Mutating an antibody Fv against a DUF3263 protein from Streptomycetaceae

The target is a DUF3263 domain-containing protein from Streptomycetaceae, and this sequence may be just one domain of it. The modelled site combines an acidic, proline-rich loop near the N terminus with a helical region and a short connecting loop.

Target: MTVDTPDPAPSEDPDGQVGAPDPESDPDPEAGLSERDLAVLAVERRGWPGPGAKERAIRERLGLSPTRYYQQLNALLDDPRALEHDPVTVNRLRRIRDERRGRR

Starting Fv: VH: EVQLVESGGGLVKPGGSLKLSCAASGFTFSEFHMSWVRQTPEKRLEWVAMIRAGGNKQYYPDSVKGRFTISRDNAKNTLYLQMSSLRSEDTAMYYCARRLFFTFIAYWGQGTLVTVSA VL: DIQMTQSPASQSASLGESVTITCLASQTRGDSVAWYQQKPGKSPQLLIYAASNLLDGVPSRFSGSGSGTKFSFKISSLQAEDFVSYYCQQGYKKLLTFGGGTKLEIK

Folding the sequences together gives this model.
Amino acid sequence: MTVDTPDPAPSEDPDGQVGAPDPESDPDPEAGLSERDLAVLAVERRGWPGPGAKERAIRERLGLSPTRYYQQLNALLDDPRALEHDPVTVNRLRRIRDERRGRR
Amino acid sequence: EVQLVESGGGLVKPGGSLKLSCAASGFTFSEFHMSWVRQTPEKRLEWVAMIRAGGNKQYYPDSVKGRFTISRDNAKNTLYLQMSSLRSEDTAMYYCARRLFFTFIAYWGQGTLVTVSA
Amino acid sequence: DIQMTQSPASQSASLGESVTITCLASQTRGDSVAWYQQKPGKSPQLLIYAASNLLDGVPSRFSGSGSGTKFSFKISSLQAEDFVSYYCQQGYKKLLTFGGGTKLEIK
């Protein structure tokens, strides 16, 4: 039996192991997502063992309350730059949001 | 609870050297960018160094570049600042700081005082 | 070098009033500004980052706004513990620059 190895989660450490030869270039603010926005998407990409673990990571790594975090996430899902950056995550979350809104 | 405890400050003559340490606890030290920030006697805050979480890149303002070296030992959860060619204007309270991303500072230590005086 | 011009340098106010502190960046910064509080004898503490994001646990009477070059920090309904010092800070290409500070004093 061949063991299926899941793809490793993307590193949240920007230390030179990921991406372009100069990952320290200051991004054009109008051309890309903020550090906070990228961190929000990274939290949503990752699987969490439970809601408590996700909430602790939100507080520790982003410094946000859960209420503020989900406000930021909701705004981010409507940002075309977020869709361009991570269409799989954004489309998945848009579908979940649309489901919840439809139930109302 | 995040704790950052600085040590190694003291009185030093101009041209001298000093090495500061910061013991970190309450978080996974190796996952966070770290900085040193100082506060002058006039209460101005000045960033003096940053090191990436993995320790492979360091950044300095021109005012200390070539004189200060930031380093970290992720196995010991310790941040360092090696200061040399010290000047009177380097007199300040030196804070260990945990970065929030590249742009902000989430947590500050209590500080260690460095006095450079003849 | 990038400069942050913080005003006022000091401000008197009474309990229950509101105050606004302003920082001007010498160049546009999107929303890359933070606000710190420093109590006497203590280190600074982050209150707000990215112009308007309150750090978890910070009272809602604190707020921030602005983008580009002008950023405002407001304290509504001042409490006794709020009469301390405040600093803005911006970051650009890993460089951090702080404003000169504002000391808030009780009338």
């Amino acid at each position: 039996m061949t063991v299926d190895t899941p793809d490793p989660a993307p590193s949240e450490d920007p230390d030179g192991q990921v991406g372009a030869p100069d990952p320290e270039s200051d991004p054009d603010p109008e051309a890309g997502l903020s550090e906070r926005d990228l961190a929000v998407l990274a939290v949503e990409r990752r699987g969490w063992p439970g809601p408590g673990a996700k909430e602790r990571a939100i507080r520790e790594r982003l410094g946000l309350s859960p209420t503020r975090y989900y406000q930021q996430l909701n705004a981010l899902l409507d940002d075309p730059r977020a869709l361009e950056h991570d269409p799989v995550t954004v489309n998945r979350l848009r579908r979940i949001r649309d489901e919840r809104r439809g139930r109302r | 609870e995040v704790q950052l405890v600085e040590s190694g400050g003291g009185l030093v003559k101009p041209g001298g050297s000093l090495k500061l340490s910061c013991a970190a606890s309450g978080f996974t030290f190796s996952e966070f960018h770290m900085s040193w920030v100082r506060q002058t006697p006039e209460k101005r805050l000045e960033w003096v160094a940053m090191i990436r979480a993995g320790g492979n890149k360091q950044y300095y303002p021109d005012s200390v570049k070539g004189r200060f070296t930031i380093s970290r030992d992720n196995a010991k959860n310790t941040l360092y600042l090696q200061m040399s060619s010290l000047r009177s204007e380097d007199t300040a309270m030196y804070y260990c700081a945990r970065r929030l991303f590249f742009t902000f500072i989430a947590y500050w230590g209590q500080g260690t005082l460095v006095t450079v005086s003849a | 070098d990038i400069q942050m011009t913080q005003s006022p340098a000091s401000q008197s106010a009474s309990l229950g009033e509101s105050v606004t502190i302003t920082c001007l960046a010498s160049q546009t910064r999107g929303d890359s500004v933070a606000w710190y509080q420093q109590k006497p004898g203590k280190s600074p503490q982050l209150l707000i980052y990215a112009a308007s994001n309150l750090l978890d646990g910070v009272p809602s009477r604190f707020s921030g706004s602005g983008s580009g070059t002008k950023f405002s920090f407001k304290i509504s309904s001042l409490q006794a513990e709020d009469f301390v010092s405040y600093y803005c800070q911006q970051g650009y290409k890993k460089l951090l620059t702080f404003g000169g500070g504002t000391k808030l004093e009780i009338k």

HC and LC mark heavy and light chain residues, and untagged residues belong to the target. Numbering runs sequentially along each chain. Every structure here is computed, and every gain, loss or neutral effect is an estimate rather than a measurement.

At the start, the HC CDR3 loop lies against target E35, R36, A39 and L62. The LC CDR2 region meets the stretch from R59 to S65, while HC CDR2 and LC CDR3 reach E24. Each round is compared with the parent sequence, meaning the best design so far.

Round 1 pairs HC F102Y in CDR3 with LC Y49L in the framework, and the result is a large predicted loss. In the parent, HC F102 makes a backbone hydrogen bond to target E35, while LC Y49 lies against L64 and hydrogen bonds to the L62 backbone. The variant cannot be placed reliably. Leucine lacks the tyrosine's hydroxyl and reach, a plausible cause, though the hydroxyl added at HC 102 could also matter.

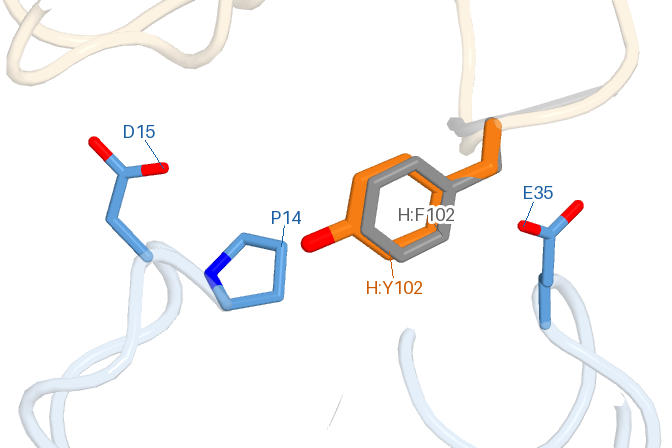
HC F102Y laid onto the parent's pose near target P14, D15 and E35, with the old side chain gray, the new one orange and target residues blue. Throughout, dashed lines are the polar contacts of just the one model drawn; the discussion ignores those that don't recur across predictions.

Round 2 tries HC F102S and HC T103S, leaving predicted binding about unchanged. Both CDR3 positions already hydrogen bond to target E35, and each serine does so through backbone and side chain. The pose shifts: HC S102 meets P23 and HC N56 bonds to D15, but LC D56 leaves S65. These changes may roughly cancel, and the parent stays.

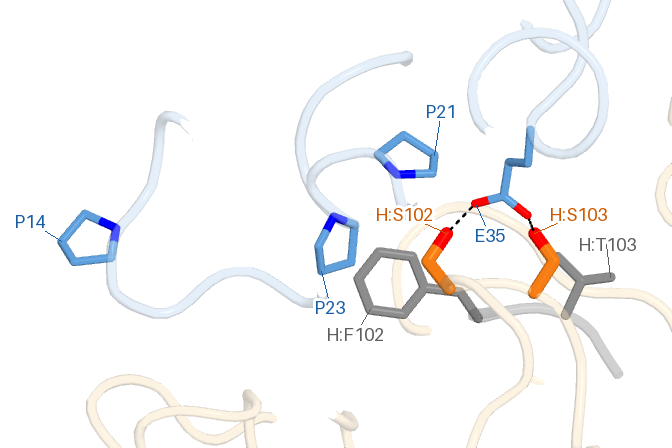
HC F102S and T103S with target P14, P21, P23 and E35.

In round 3, HC K57L with LC K94R is predicted to be harmless, without being helpful. HC K57 in CDR2 gives up its salt bridge to target E24, and the leucine finds no steady partner. In LC CDR3, the lysine's contacts with E24 give way to arginine resting on P23. This suggests those E24 contacts are dispensable. Neither mutation is kept.

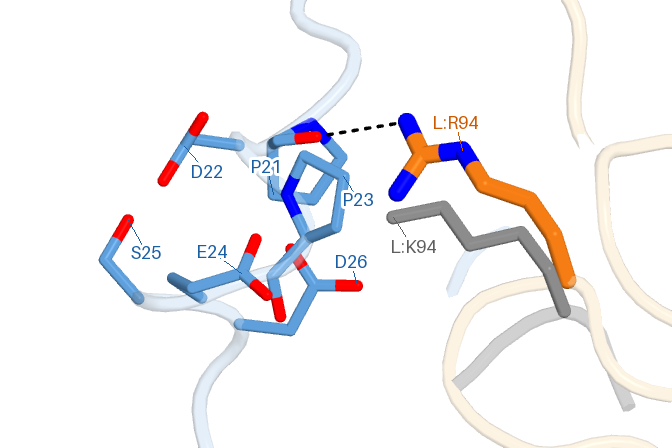
LC K94R beside the target loop from P21 to D26.

Round 4 brings LC N53T and LC K94Y, and predicted binding is improved. LC N53 in CDR2 lies against target L64 and hydrogen bonds to Q72, whereas threonine bonds to R36. LC Y94 drops the lysine's E24 contacts and only grazes P23. The short hydroxyl side chain may suit R36, and an aromatic ring is a reasonable neighbour for proline, but their contributions cannot be separated. Both enter the parent sequence.

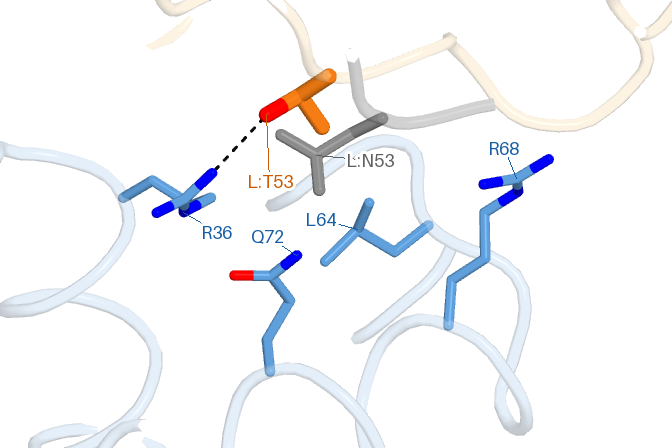
LC N53T among target R36, L64, R68 and Q72.

With HC G54S and HC F104Y in round 5, computed binding goes up. Neither glycine nor serine at this CDR2 position has a steady target contact here, and both CDR3 aromatics merely brush target E35. The contacts do not explain the gain, although serine could restrict the loop's flexibility. Both mutations carry forward.

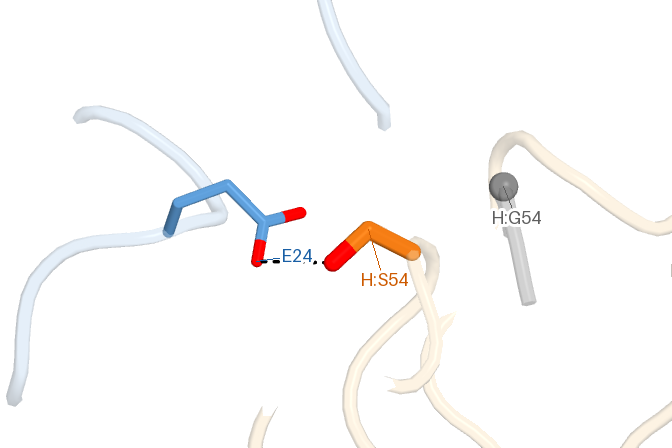
HC G54S shown with target E24.

Round 6 combines HC F32N and HC Y104H and is predicted to impair binding. HC F32 in CDR1 now lightly touches target Q17 and R61, and asparagine just reaches E60 instead. Histidine grazes E35 as tyrosine does. Despite added packing of HC T103 on E35 and LC Y49 on L62, the pair is dropped. The larger rings may support the loops in ways these contacts do not show.

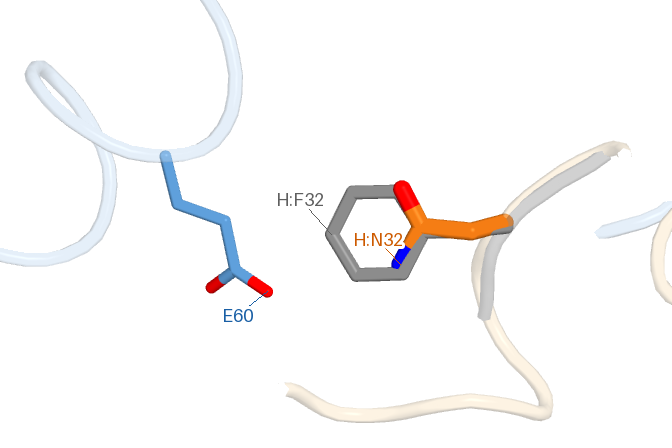
HC F32N near target E60, with the old binder laid onto the new pose.

Round 7 changes HC CDR2 with R52Y and N56V, and computed binding holds about level. HC R52 is only skimming target D22 and P23 in this parent. Tyrosine settles against P23, as does LC Y94, while neither residue at HC 56 has a steady contact. Extra proline packing brings no net benefit here, so the parent stays.

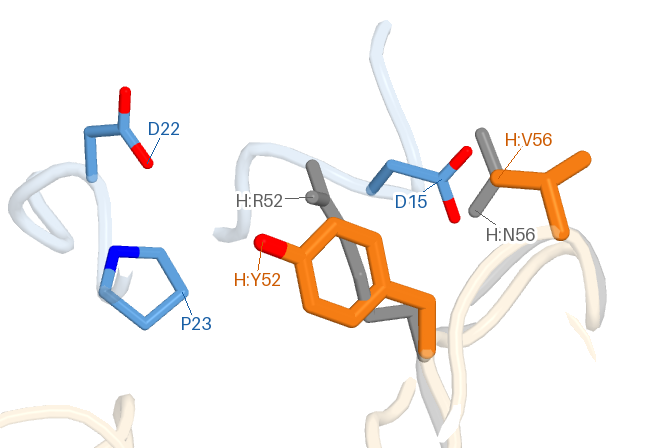
HC R52Y and N56V near target D15, D22 and P23, with the old binder laid onto the new pose.

For round 8, HC T103S and LC L95Q give a predicted gain. Serine keeps the threonine's hydrogen bond to target E35 with one methyl group fewer, and LC 95 in CDR3 has no steady target contact before or after. The cause is unclear, especially as HC T103S was also part of the neutral pair in round 2. Both join the parent sequence.

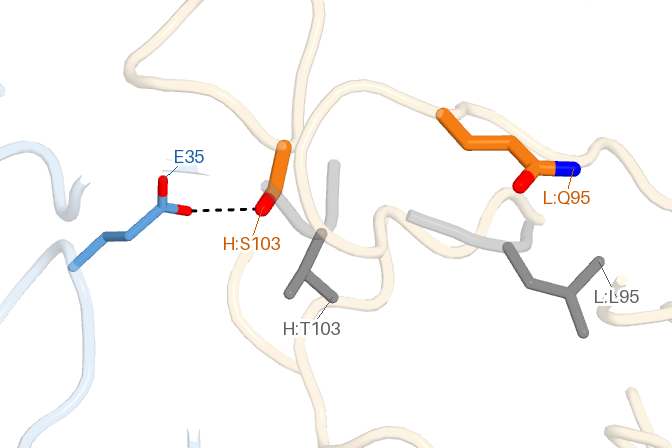
HC T103S and LC L95Q shown with target E35.

Round 9 introduces HC F27R and HC F101S, and predicted binding is sharply reduced. HC F27 in CDR1 has only a glancing contact with target E60. HC F101, however, nestles against E35, R36, A39 and L62, and its backbone bonds to Q17. No dependable pose emerges for the variant. Serine probably leaves that patch uncovered, though arginine at HC 27 might also disturb its own loop. The pair is discarded.

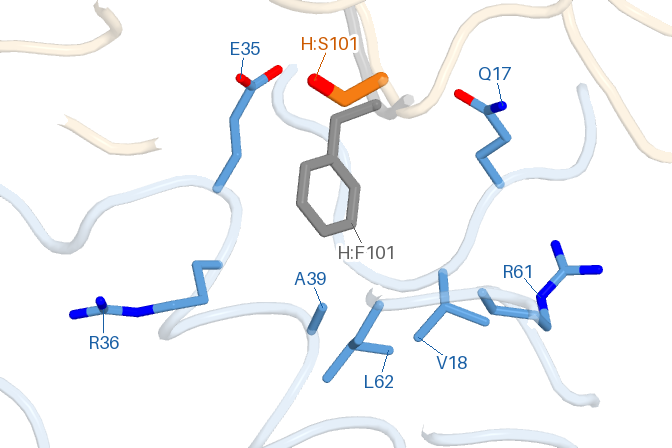
HC F101S laid onto the parent's pose among target Q17, V18, E35, R36, A39, R61 and L62.

HC R99H with HC F102S, both in CDR3, is predicted to be harmful in round 10. Histidine loses the arginine's backbone hydrogen bond to target Q17. Serine adds a hydrogen bond to E35 but gives up the ring's packing on A20 and P23. Since HC F102S was tolerated in round 2, the cost may come from HC R99H or from the ring mattering more in this parent. Neither is retained.

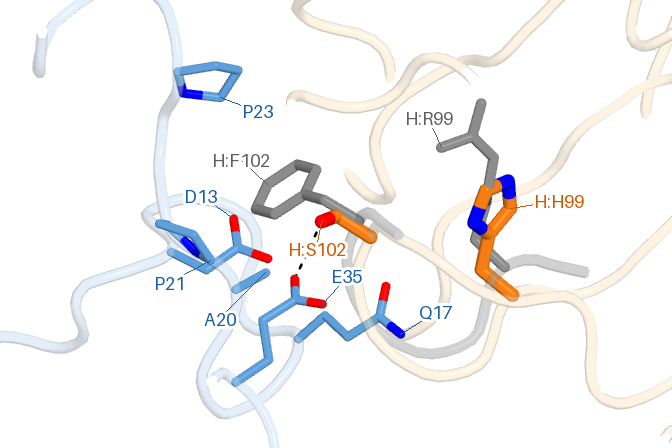
HC F102S and R99H with target D13, Q17, A20, P21, P23 and E35.

In round 11, HC R99N and HC S103K send computed binding down. Asparagine preserves the backbone bond to target Q17. Lysine replaces the serine's hydrogen bond to E35 with a backbone bond and packing, but forms no salt bridge, and LC L54 loses touch with R68. A small hydroxyl may suit E35 better, or the arginine side chain may matter near the acidic loop. The parent stands.

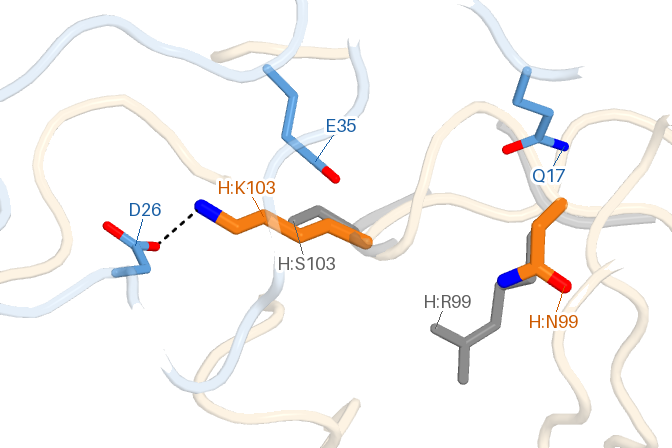
HC S103K and R99N with target Q17, D26 and E35.

Round 12 tests HC N56K and HC F101R, for a steep predicted loss. In the parent, HC N56 hydrogen bonds to target D15 and HC F101 covers the patch around A39 and L62. The variant has no trustworthy pose. Arginine would put a charge against nonpolar surface and close to R36, likely a poor substitute for the ring, though the lysine may contribute too. Both are dropped.

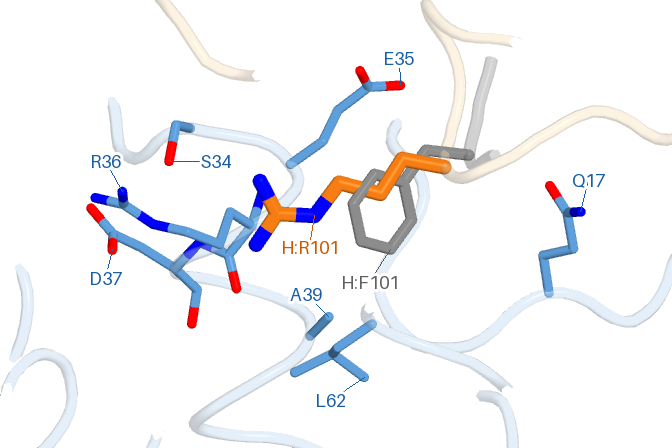
HC F101R laid onto the parent's pose among target Q17, S34, E35, R36, D37, A39 and L62.

Round 13 makes HC H33G and HC N56Q, and predicted binding is reduced. Both parent residues engage target D15, the CDR1 histidine by packing and the CDR2 asparagine by a hydrogen bond. Glycine only brushes Q17, the longer glutamine finds no steady partner, and LC L54 comes off R68. Releasing D15 is a plausible cost, and the parent is kept.

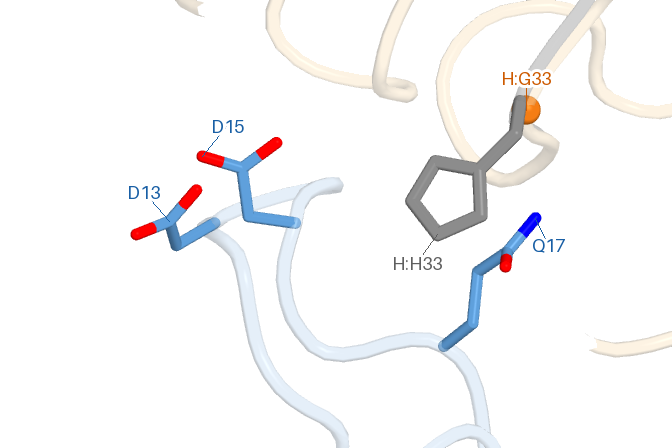
HC H33G near target D13, D15 and Q17.

HC F101V and LC L54K, in round 14, are predicted to impair binding severely. Valine retains packing on target E35 but loses R36, A39, L62 and the backbone bond to Q17. In LC CDR2, leucine lies against R68, while lysine only grazes it and L64. New contacts from HC L100 to R61 and from the HC S103 backbone to E35 do not compensate. Valine seems too small despite being hydrophobic, and lysine may be repelled by R68. Neither goes forward.

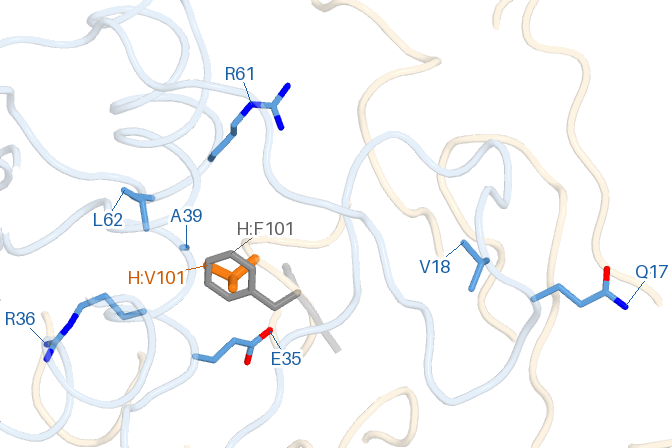
HC F101V among target Q17, V18, E35, R36, A39, R61 and L62.

With HC Y104E and LC Y49I in round 15, computed binding goes down a long way. LC Y49 here rests on target R36 and hydrogen bonds to the L62 backbone, while HC Y104 lightly touches E35. The variant yields no reliable pose. Isoleucine cannot supply the tyrosine's hydroxyl, echoing round 1, and glutamate would put a like charge near E35. Either could be responsible, and the parent stays.

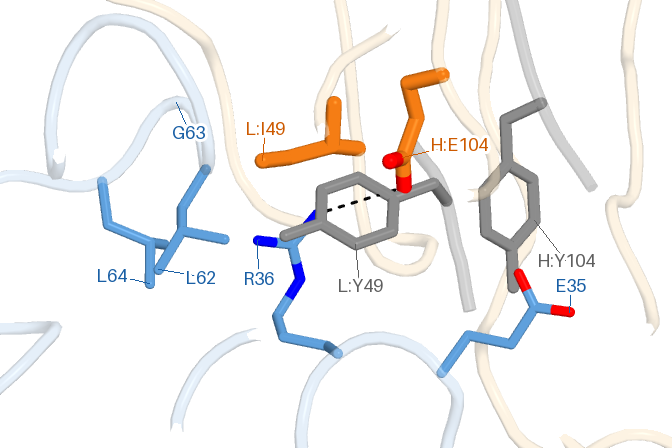
LC Y49I and HC Y104E laid onto the parent's pose near target E35, R36, L62, G63 and L64.

The best design overall is the round 8 sequence, carrying HC G54S, T103S and F104Y with LC N53T, K94Y and L95Q. Its predicted binding is far better than the start's, and its modelled interface is moderately confident. In this model HC S54 also hydrogen bonds to target D15.

Final Fv: VH: EVQLVESGGGLVKPGGSLKLSCAASGFTFSEFHMSWVRQTPEKRLEWVAMIRASGNKQYYPDSVKGRFTISRDNAKNTLYLQMSSLRSEDTAMYYCARRLFFSYIAYWGQGTLVTVSA VL: DIQMTQSPASQSASLGESVTITCLASQTRGDSVAWYQQKPGKSPQLLIYAASTLLDGVPSRFSGSGSGTKFSFKISSLQAEDFVSYYCQQGYKYQLTFGGGTKLEIK

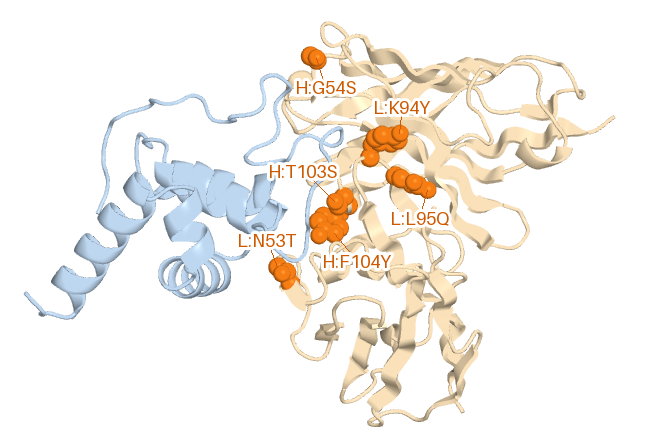
The final complex, with the target pale blue, the binder pale orange and side chains that differ from the start as orange spheres.

The predictions favor a large aromatic at HC 101, covering target E35, R36, A39 and L62, and a tyrosine at LC 49 that can bond to the L62 backbone. Every variant replacing either has a large predicted loss, though each also carries a second mutation. Around that core, they favor small hydroxyl side chains at HC 103 for E35 and LC 53 for R36, and keeping HC H33 and N56 facing D15. The best model also has salt bridges from HC E31 to R61, HC R52 to D22 and LC D56 to R59.

On the same paired evidence, it looks safest to keep HC R99, LC L54 and the aromatic rings at HC 32, 102 and 104. Avoid small or charged residues at HC 101, aliphatic replacements for LC Y49, and like charges beside E35 or R68. Contacts with E24 appear expendable, and extra packing on P23 is not enough by itself to improve predicted binding.